# Reading substitutions at the FabZ interface

The target is FabZ, the bacterial 3-hydroxyacyl-[acyl-carrier-protein] dehydratase.

Target sequence: MTLEILDIMKLLPHRYPFLLVDRIEDLEPGKRAVGIKNVTINEPFFQGHYPGHPIMPGVLIIEAMAQVGGAVAAITAGDKDDQVPYFTGINKARFRRPVGPGDVLQLQLELLSSRRGLFVFSGKAYVDGNLVAEAELKAVFAPRSQD

Starting binder sequence: SSLEERAEALIRLVLRSKSPNSLTVFAAALAVLFLEHNGFDDDDAYVDVDVDEDGDVDVKVYFDDDDDDDDQEELQDELSRLVSRYKDLYDRLR

Predicted structure:
């Protein structure tokens, strides 16, 4: 199953400039998905990171993986208008290679467990088949926080 | 110090995102910044972050090599103090 950007926007609350997933491919509810992020020179996070040397902050790669996982969790749990996925834990986060303009991130998320609204994912990010970042991600659904 | 300036910039970047993941991402980013500041390559370490339902943040770093445990414990204590200090700032700016 493939989700285009408008499908993703129905599942996730994130918007410009921090919706970091352009498309989701190979989505199997309750199992896995692959998110796609095209990293361009015009990304707002390149302001100041670093002058003359644009590198995507590794934590935003983690955030992008969290957004893919959130979409898998939302599809798996069903559409809930007042609930959003909150990532409450990151385990074994590693940043293997720098990512920059012109790269296409493939964000592979696999659901490891799901019970009572607690979701645990394995996340691995690739550029051109090379692992650039990885982590295990934990999420819960909770009401949207506005404060 | 360069670490303090970078931590404050990181808080402002993360808070602008308005992501429901912002606190967890902030904690992970602080840990990564801390490792860089102390001269560690990202191949030799990994980061764990847990945020409880009260918003309390626990951040740990682990090294693949089972080197001197006293050095790792001292670094962990320093990281914990850094997280506590900048969590307070994060909460005031949120």
């Amino acid at each position: 199953m493939t989700l285009e950007i408008l499908d993703i926007m129905k599942l996730l609350p994130h918007r410009y400039p921090f919706l970091l997933v352009d498309r989701i491919e190979d989505l199997e509810p309750g199992k896995r998905a692959v998110g796609i992020k095209n990293v361009t020179i015009n990304e707002p996070f390149f302001q100041g990171h670093y002058p003359g040397h644009p590198i995507m902050p590794g934590v935003l790669i983690i955030e992008a993986m969290a957004q893919v996982g959130g979409a898998v969790a939302a599809i798996t749990a069903g559409d809930k208008d007042d609930q959003v996925p909150y990532f409450t834990g990151i385990n074994k986060a590693r940043f293997r290679r720098p990512v920059g303009p012109g790269d296409v991130l493939q964000l592979q998320l696999e659901l490891l467990s799901s019970r009572r609204g607690l979701f645990v994912f394995s996340g691995k990010a690739y550029v051109d088949g090379n692992l650039v970042a990885e982590a295990e991600l934990k999420a819960v659904f909770a009401p949207r926080s506005q404060d | 110090s360069s670490l303090e300036e970078r931590a404050e910039a990181l808080i402002r970047l993360v808070l602008r995102s308005k992501s429901p993941n912002s606190l967890t991402v902030f904690a992970a980013a602080l840990a990564v910044l801390f490792l860089e500041h102390n001269g560690f390559d990202d191949d030799d370490a990994y980061v764990d972050v847990d945020v409880d339902e009260d918003g309390d943040v626990d951040v740990k770093v682990y090294f693949d090599d089972d080197d001197d445990d006293d050095d790792q414990e001292e670094l962990q204590d320093e990281l914990s103090r850094l997280v506590s200090r900048y969590k307070d700032l994060y909460d005031r700016l949120r």

Nothing here has been measured in a laboratory: the structures and the effects on binding are all computed by models.

## Trial 1: T24L

Each trial modifies the incumbent, meaning the best design so far; here that is the starting binder. T24 sits in the binder's helix 2. Its side chain hydrogen-bonds to the backbone of the target's F87 and rests against F87, G89 and I90, all on target strands. The substitution replaces this small polar residue with a larger, greasy leucine.

Binding after T24L is predicted to be about the same, so the incumbent stays. L24 gives up the hydrogen bond but keeps the neighbouring contacts and adds T88. The likely reading is an even trade, with extra hydrophobic contact making up for lost polarity.

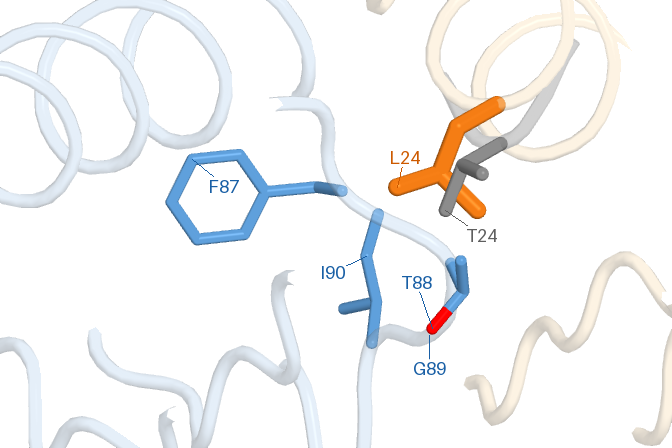
T24L beside the target's F87, T88, G89 and I90, with the old side chain in gray, the new one in orange and the target's residues in blue. Throughout, dashed lines are the polar contacts of just the one model drawn; only those that persist from model to model count as bonds in the text.

## Trial 2: R16A/V49I

This trial pairs two substitutions. R16, in helix 1, lies against the target's F18. V49, in strand 1, pairs backbone to backbone with the target's I90, extending the sheet across the interface. R16A trims a long charged side chain to a stub, while V49I lengthens an aliphatic one.

The binder with R16A/V49I should, by prediction, bind the target about as avidly as the incumbent, which is kept. A16 hardly reaches F18. I49 preserves the strand pairing and now also touches I90 with its side chain. The contact gained at one site may offset the contact lost at the other, though the pair cannot show this.

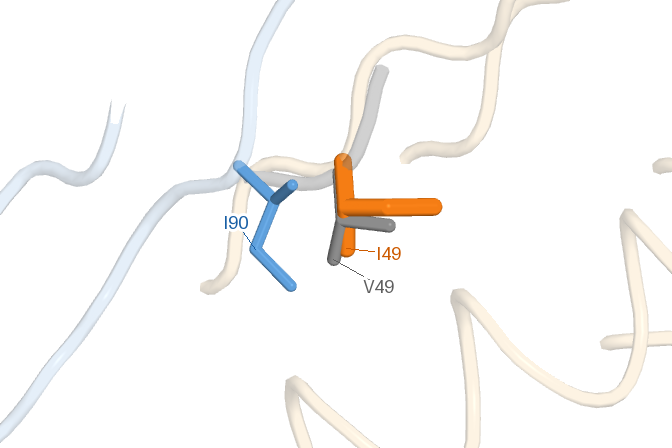
V49I beside the target's I90.

## Trial 3: D42V/V49T

D42 is in the loop before strand 1, against the target's F95. V49 is the strand residue from the previous trial, back to valine because that variant was not adopted. D42V swaps a charge for a hydrophobic side chain; V49T keeps a similar size and shape but adds a hydroxyl.

Given D42V/V49T, the variant is expected to roughly equal the incumbent in binding the target, and neither change is carried forward. V42 still contacts F95, and T49 still pairs with I90 through the backbone. That pairing does not depend on which side chain is present, which may be why the swap at 49 costs so little.

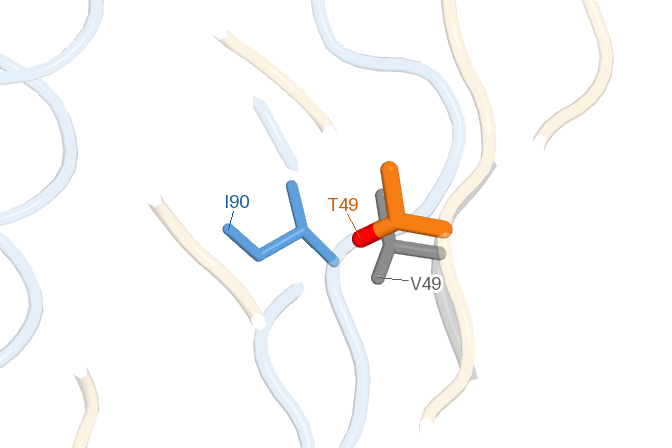
V49T beside the target's I90.

## Trial 4: P20V/A29E

P20 lies in the loop between the binder's first two helices, touching P13, H14 and Y86 of the target. A29, in helix 2, sits against the target's V59. P20V exchanges a rigid ring for a flexible aliphatic side chain. A29E puts a longer, negatively charged side chain where there was only a methyl group.

Variant P20V/A29E behaves, in the prediction, as a compromised binder, and the incumbent stays. The model cannot place either new residue with confidence. A charge facing the greasy V59 is a plausible cause, but the pair leaves the share of each substitution open.

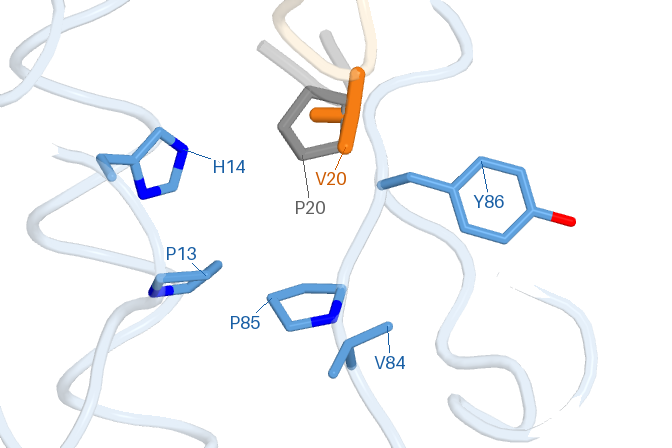
P20V beside the target's P13, H14, V84, P85 and Y86.

## Trial 5: A9Y

A9 is in helix 1 and makes no steady contact with the target. The substitution gives this position a large aromatic ring carrying a hydroxyl group, so it can offer both surface and a polar tip.

Flag on A9Y: a predicted affinity gain. The variant becomes the incumbent, and Y9 is carried forward. Its side chain hydrogen-bonds to the backbone of the target's F45 and G48 and lies against G48. The likely reason is that tyrosine fills an idle position with both kinds of contact at once.

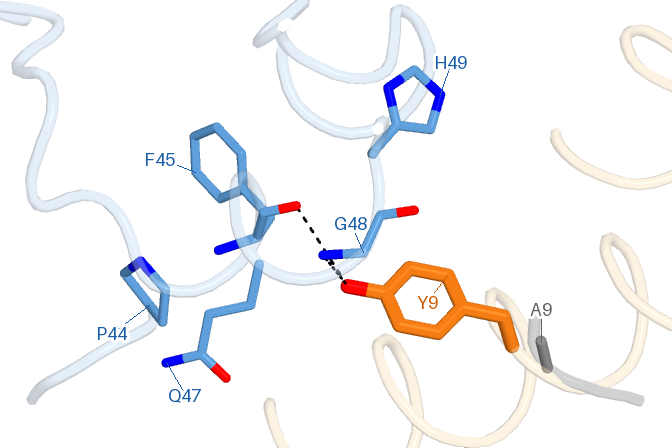
A9Y beside the target's P44, F45, Q47, G48 and H49.

## Trial 6: Y9P/D42N

The newly adopted Y9 is tested again, now changed to proline, which has neither an aromatic ring nor a hydroxyl. Alongside it, D42 in the loop becomes asparagine, which is similar in size but uncharged. Y9 contacts F45 and G48 of the target; D42 contacts F95.

Binding after Y9P/D42N is predicted to be about the same, so the incumbent keeps Y9 and D42. P9 makes no steady contact, and N42 only grazes F95. Elsewhere, the binder's E36 gains a hydrogen bond to the target's Y50, which may compensate in part. Even so, the tie casts some doubt on how much Y9's contacts are worth.

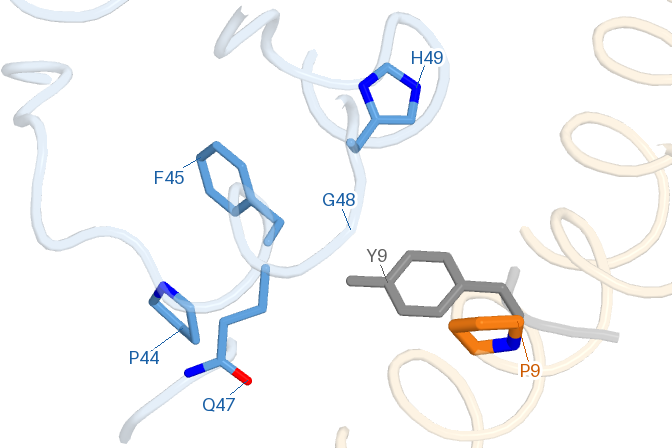
Y9P beside the target's P44, F45, Q47, G48 and H49.

## Trial 7: L13F/D42E

L13, in helix 1, nestles against F18 and F45 of the target. L13F replaces it with a larger aromatic residue. D42E keeps the negative charge near F95 but lengthens the side chain that carries it.

The binder with L13F/D42E should, by prediction, bind the target about as avidly as the incumbent, which remains in place. F13 reaches further, adding P44 and L60 to F18 and F45, while E42 nearly loses F95. More contact at 13 brings no net gain here; bulk alone may not improve a site that leucine already fills.

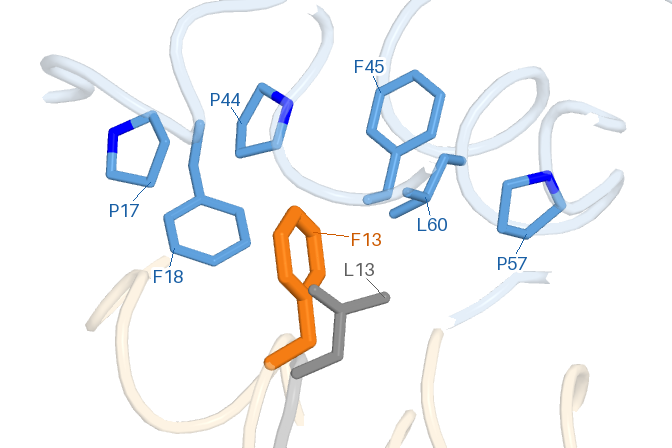
L13F beside the target's P17, F18, P44, F45, P57 and L60.

## Trial 8: S19G

S19 sits in the loop between helices 1 and 2, where it hydrogen-bonds to the target's H14 and E63. Glycine has no side chain, so the substitution asks what those polar contacts are worth.

Given S19G, the variant is expected to roughly equal the incumbent in binding the target, and S19 is retained. G19 merely skims H14, and the contact between the binder's T24 and the target's F87 goes too. Hydrogen bonds at an interface replace bonds to water, so losing them can cost little; that may be the case here.

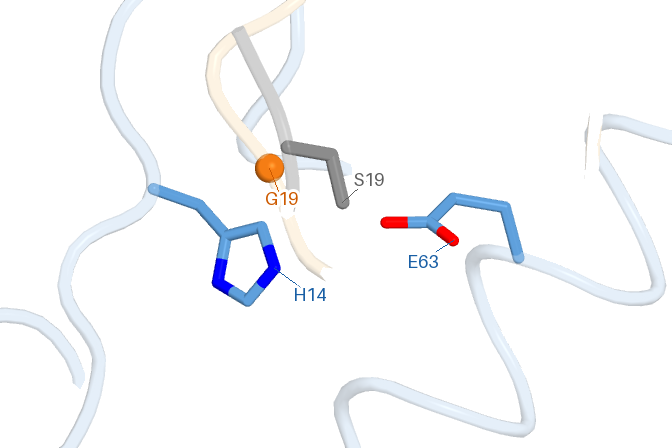
S19G beside the target's H14 and E63.

## Trial 9: K18N/D48H

K18, at the end of helix 1, has no steady target contact. D48, in strand 1, rests on the target's N91, and its side chain hydrogen-bonds to the backbone of K92. K18N shortens and neutralises a basic side chain; D48H replaces an acid with an aromatic ring that can still hydrogen-bond.

Variant K18N/D48H behaves, in the prediction, as a binder roughly equivalent to the incumbent, so neither substitution is kept. N18 remains without a contact. H48 loses the bond to K92 but forms one to N91, and D42 gains a backbone hydrogen bond to the target's R94. One polar arrangement appears to stand in for another.

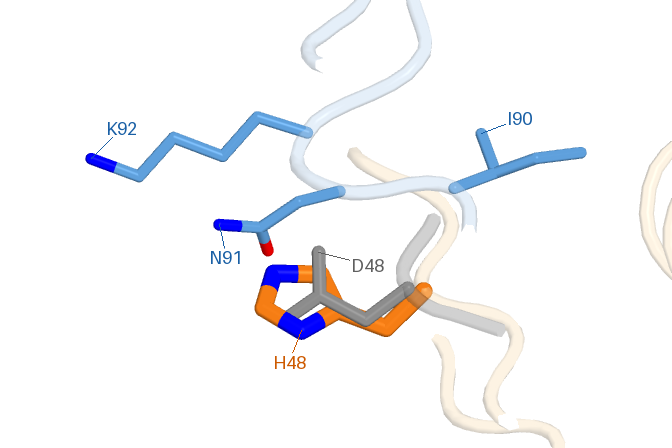
D48H beside the target's I90, N91 and K92.

## Trial 10: D43H/Y46F

D43, in the loop leading into strand 1, lies near the target's R94 and R96 with little real contact. Y46, at the start of the strand, covers K92 and R94. D43H exchanges an acid for an aromatic ring, and Y46F removes only a hydroxyl.

Flag on D43H/Y46F: a predicted no-op for affinity, or close to it, and the incumbent stays. H43 makes a backbone hydrogen bond to R94, side-chain hydrogen bonds to the backbone of F95 and R96, and contact with R96. F46 holds the same two residues as before, so the tyrosine's hydroxyl is probably not essential. The contacts don't explain why the additions at 43 bring no gain.

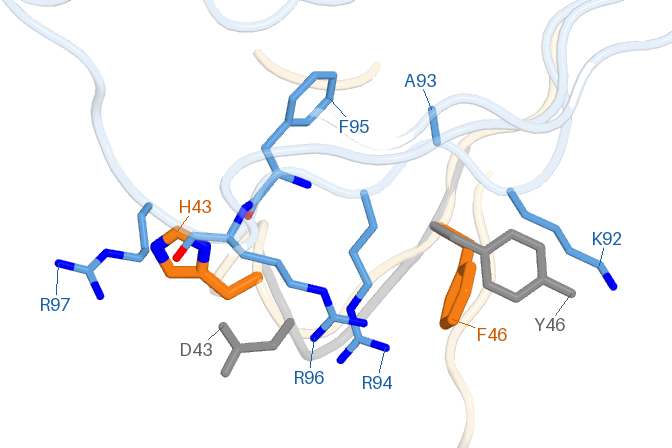
Y46F and D43H beside the target's K92, A93, R94, F95, R96 and R97.

## Trial 11: V47I/D77R

V47, in strand 1, pairs backbone to backbone with K92 and A93 of the target. D77 is in helix 3, away from any steady target contact. V47I adds one carbon to an aliphatic side chain; D77R reverses a charge.

Binding after V47I/D77R is predicted to be stronger. Both substitutions are carried forward in a new incumbent. Yet I47 shows the same strand pairing as V47, and R77 still has no steady contact. The contacts therefore don't explain the gain, and nothing here separates the two changes.

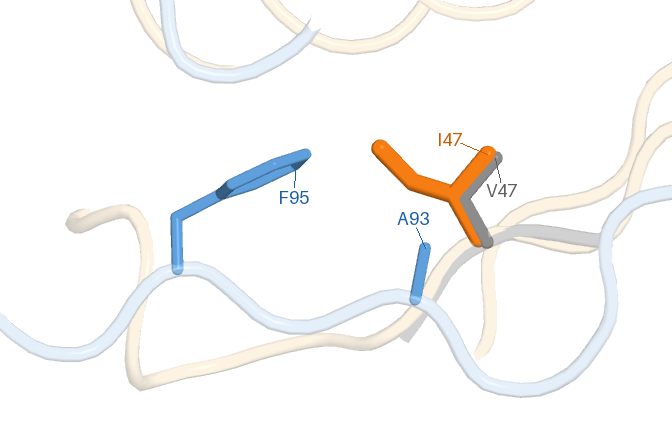
V47I beside the target's A93 and F95.

## Trial 12: R6E/A28L

R6, in helix 1, hydrogen-bonds to the target's Y50 and lies against it. A28, in helix 2, just brushes V59 and I90. R6E reverses the charge at the first site; A28L enlarges a small hydrophobic side chain at the second.

The binder with R6E/A28L should, by prediction, bind the target about as avidly as the incumbent, which is retained. E6 all but loses Y50, while L28 gains firm contact with V59, I62 and I90. The binder's L13 also lets go of F45. Gains and losses may cancel, as expected when hydrophobic contact is bought at the price of contacts elsewhere.

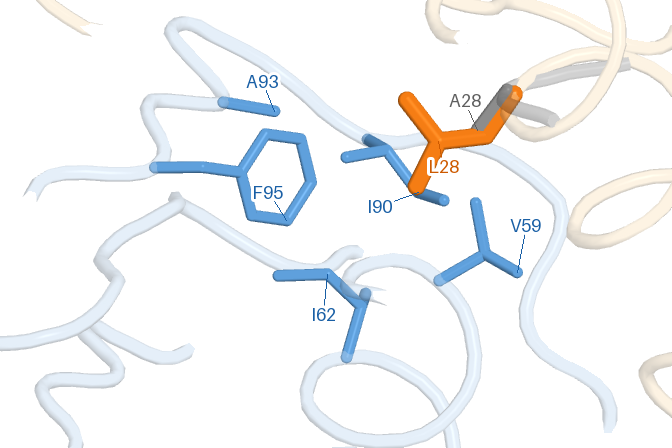
A28L beside the target's V59, I62, I90, A93 and F95.

## Trial 13: T24W

T24 returns, this time changed to tryptophan, the largest side chain of all. In the incumbent, T24 hydrogen-bonds to the backbone of the target's F87 and contacts F87 and I90.

Given T24W, the variant is expected to fall short of the incumbent in binding the target, and T24 stays. W24 loses the hydrogen bond yet touches more residues: I62, E63, F87 and I90. Leucine also lost that bond, without a predicted penalty, so tryptophan's size is the likelier problem.

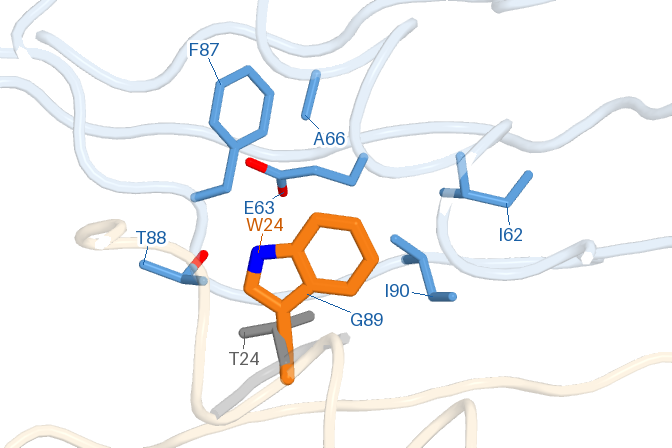
T24W beside the target's I62, E63, A66, F87, T88, G89 and I90.

## Trial 14: L13F/D64E

L13F reappears with a new partner. L13 contacts the target's F18 and F45 from helix 1. D64, in a loop, forms a salt bridge with the target's R94; D64E preserves the charge but extends the side chain.

Variant L13F/D64E behaves, in the prediction, as a compromised binder, and the incumbent stays. F13 again reaches F18, P44, F45 and L60, and E64 keeps its salt bridge. The binder's T24 loses contact with F87, while D43 gains a backbone hydrogen bond to R94. These contacts don't account clearly for the loss, and L13F was tolerated beside D42E, so the cause remains open.

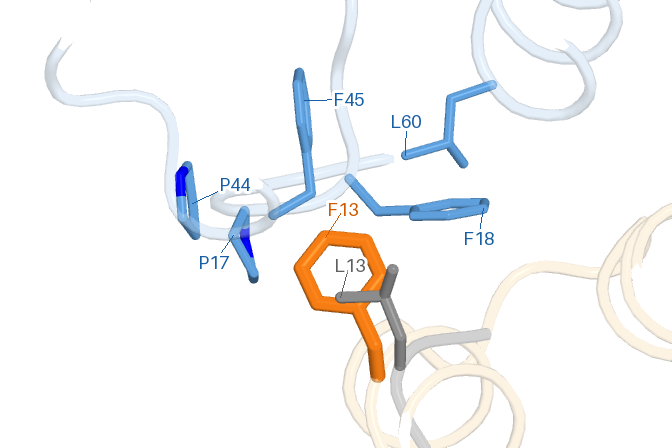
L13F beside the target's P17, F18, P44, F45 and L60.

## Trial 15: A45G/V49F

A45, next to strand 1's pairing residues, lightly touches A93 and R94 of the target. V49 pairs through its backbone with I90. A45G removes a methyl group and adds flexibility; V49F installs a bulky aromatic ring.

Flag on A45G/V49F: a large predicted affinity loss. The incumbent is unchanged. The model is unsure where both new residues go, and the pairing with I90 is no longer seen. Isoleucine and threonine were tolerated at 49, so the ring's bulk may be at fault, but glycine's flexibility could contribute.

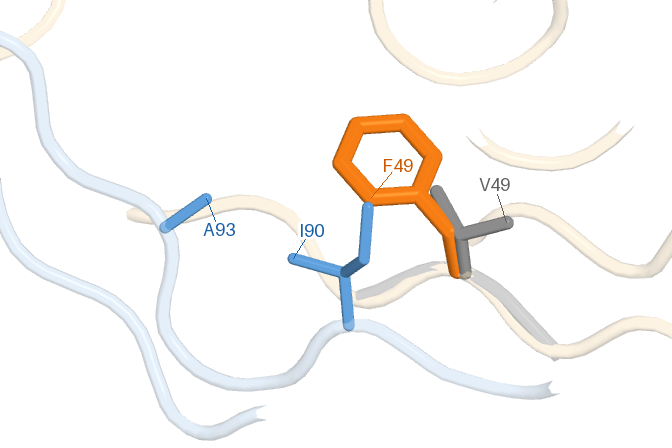
V49F beside the target's I90 and A93.

## Trial 16: A29E

A29E now appears without a partner. As before, A29 offers the target's V59 a small, nonpolar surface from helix 2, and glutamate brings length and a negative charge.

Binding after A29E is predicted to be weaker, so A29 stays. E29 still touches V59, but contact is not the same as compatibility: a charged group beside a hydrophobic side chain is likely to lose water without gaining a partner. This single substitution shows that glutamate at 29 is unfavorable in the model by itself.

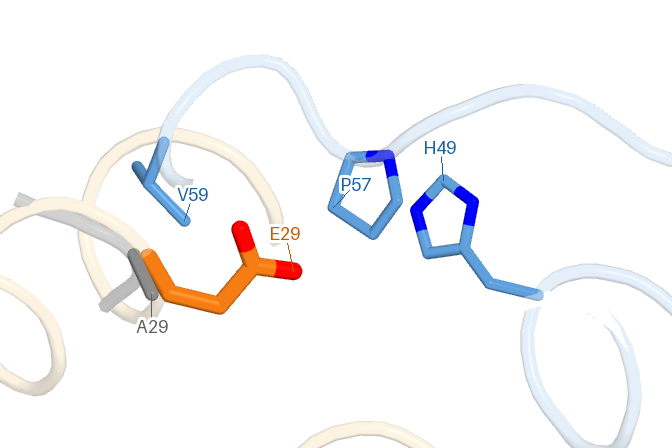
A29E beside the target's H49, P57 and V59.

## Trial 17: V25L/V32I

Both positions are in helix 2. V25 touches V59 and E63 of the target, and V32 touches F95. Each substitution adds a single carbon to an aliphatic side chain, with no change in charge or polarity.

The binder with V25L/V32I should, by prediction, bind the target far more avidly than the incumbent. Both changes are carried forward. L25 keeps its two contacts, while I32 adds G58 and V59 to F95. Slightly larger aliphatic side chains probably fill this greasy surface better, though the pair does not reveal how much each contributes.

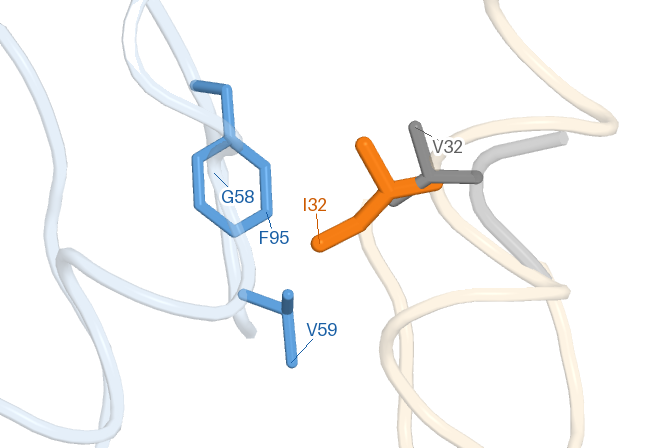
V32I beside the target's G58, V59 and F95.

## Trial 18: N21F/I32V

N21, in the loop before helix 2, hydrogen-bonds through its side chain to the target's E63 and to the backbone of F87, and also contacts F87. I32 touches G58, V59 and F95. N21F trades polarity for an aromatic ring; I32V returns position 32 to its earlier residue.

Given N21F/I32V, the variant is expected to fall far short of the incumbent in binding the target, and both changes are dropped. F21 contacts A66, F87, I90 and L137 but has no hydrogen bonds, and V32 retains only F95. Lost polarity at 21 and lost contact at 32 both fit the result; their shares are unknown.

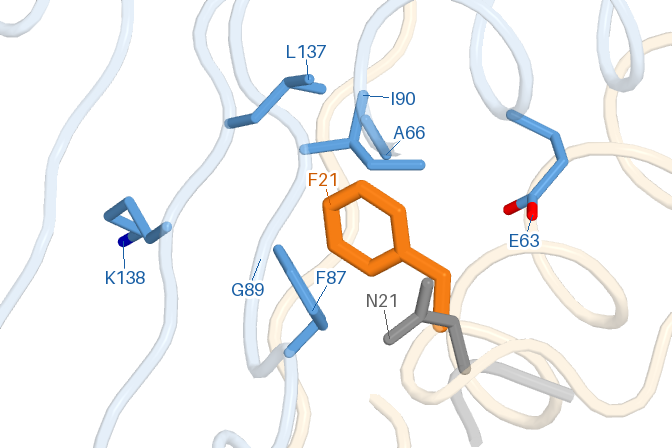
N21F beside the target's E63, A66, F87, G89, I90, L137 and K138.

## The best design overall

The best design is the one from the V25L/V32I trial. It carries A9Y, V25L, V32I, V47I and D77R, and is predicted to bind far more strongly than the starting binder.

Final binder sequence: SSLEERAEYLIRLVLRSKSPNSLTLFAAALAILFLEHNGFDDDDAYIDVDVDEDGDVDVKVYFDDDDDDDDQEELQRELSRLVSRYKDLYDRLR

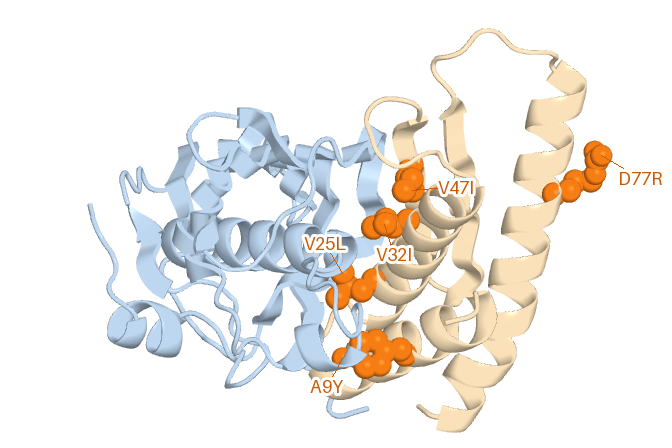
The whole final complex, with the target in pale blue, the binder in pale orange and the side chains that differ from the start as orange spheres.

## What this target wants from a binder

The predictions favor a helix 2 with a fitted, nonpolar face. Positions 25 and 32 suit leucine and isoleucine against V59, G58 and F95, although they improved only as a pair. Position 29 should stay small and uncharged: glutamate there is unfavorable even alone. Position 24 accepts threonine or leucine but not tryptophan.

Strand 1 contributes mainly through backbone pairing with T88, I90, K92 and A93. At 49, valine, isoleucine and threonine all seem acceptable, while phenylalanine is best avoided, with the caveat that it was tried only beside A45G. Isoleucine at 47 belongs to a favorable pair whose credit cannot be divided.

In the loop before helix 2, the predictions favor keeping asparagine at 21, where it can hydrogen-bond to E63 and F87, though its replacement was tested only alongside I32V. S19 matters less, since glycine does about as well.

On helix 1, leucine at 13 is the safer choice: phenylalanine gave one tie and one loss, each with a partner. Tyrosine at 9 helped when added, yet its removal alongside D42N cost little, so its value is uncertain.

The broader lesson is to match size and polarity to each site. More contacts do not guarantee stronger predicted binding, and a lost hydrogen bond does not always weaken it.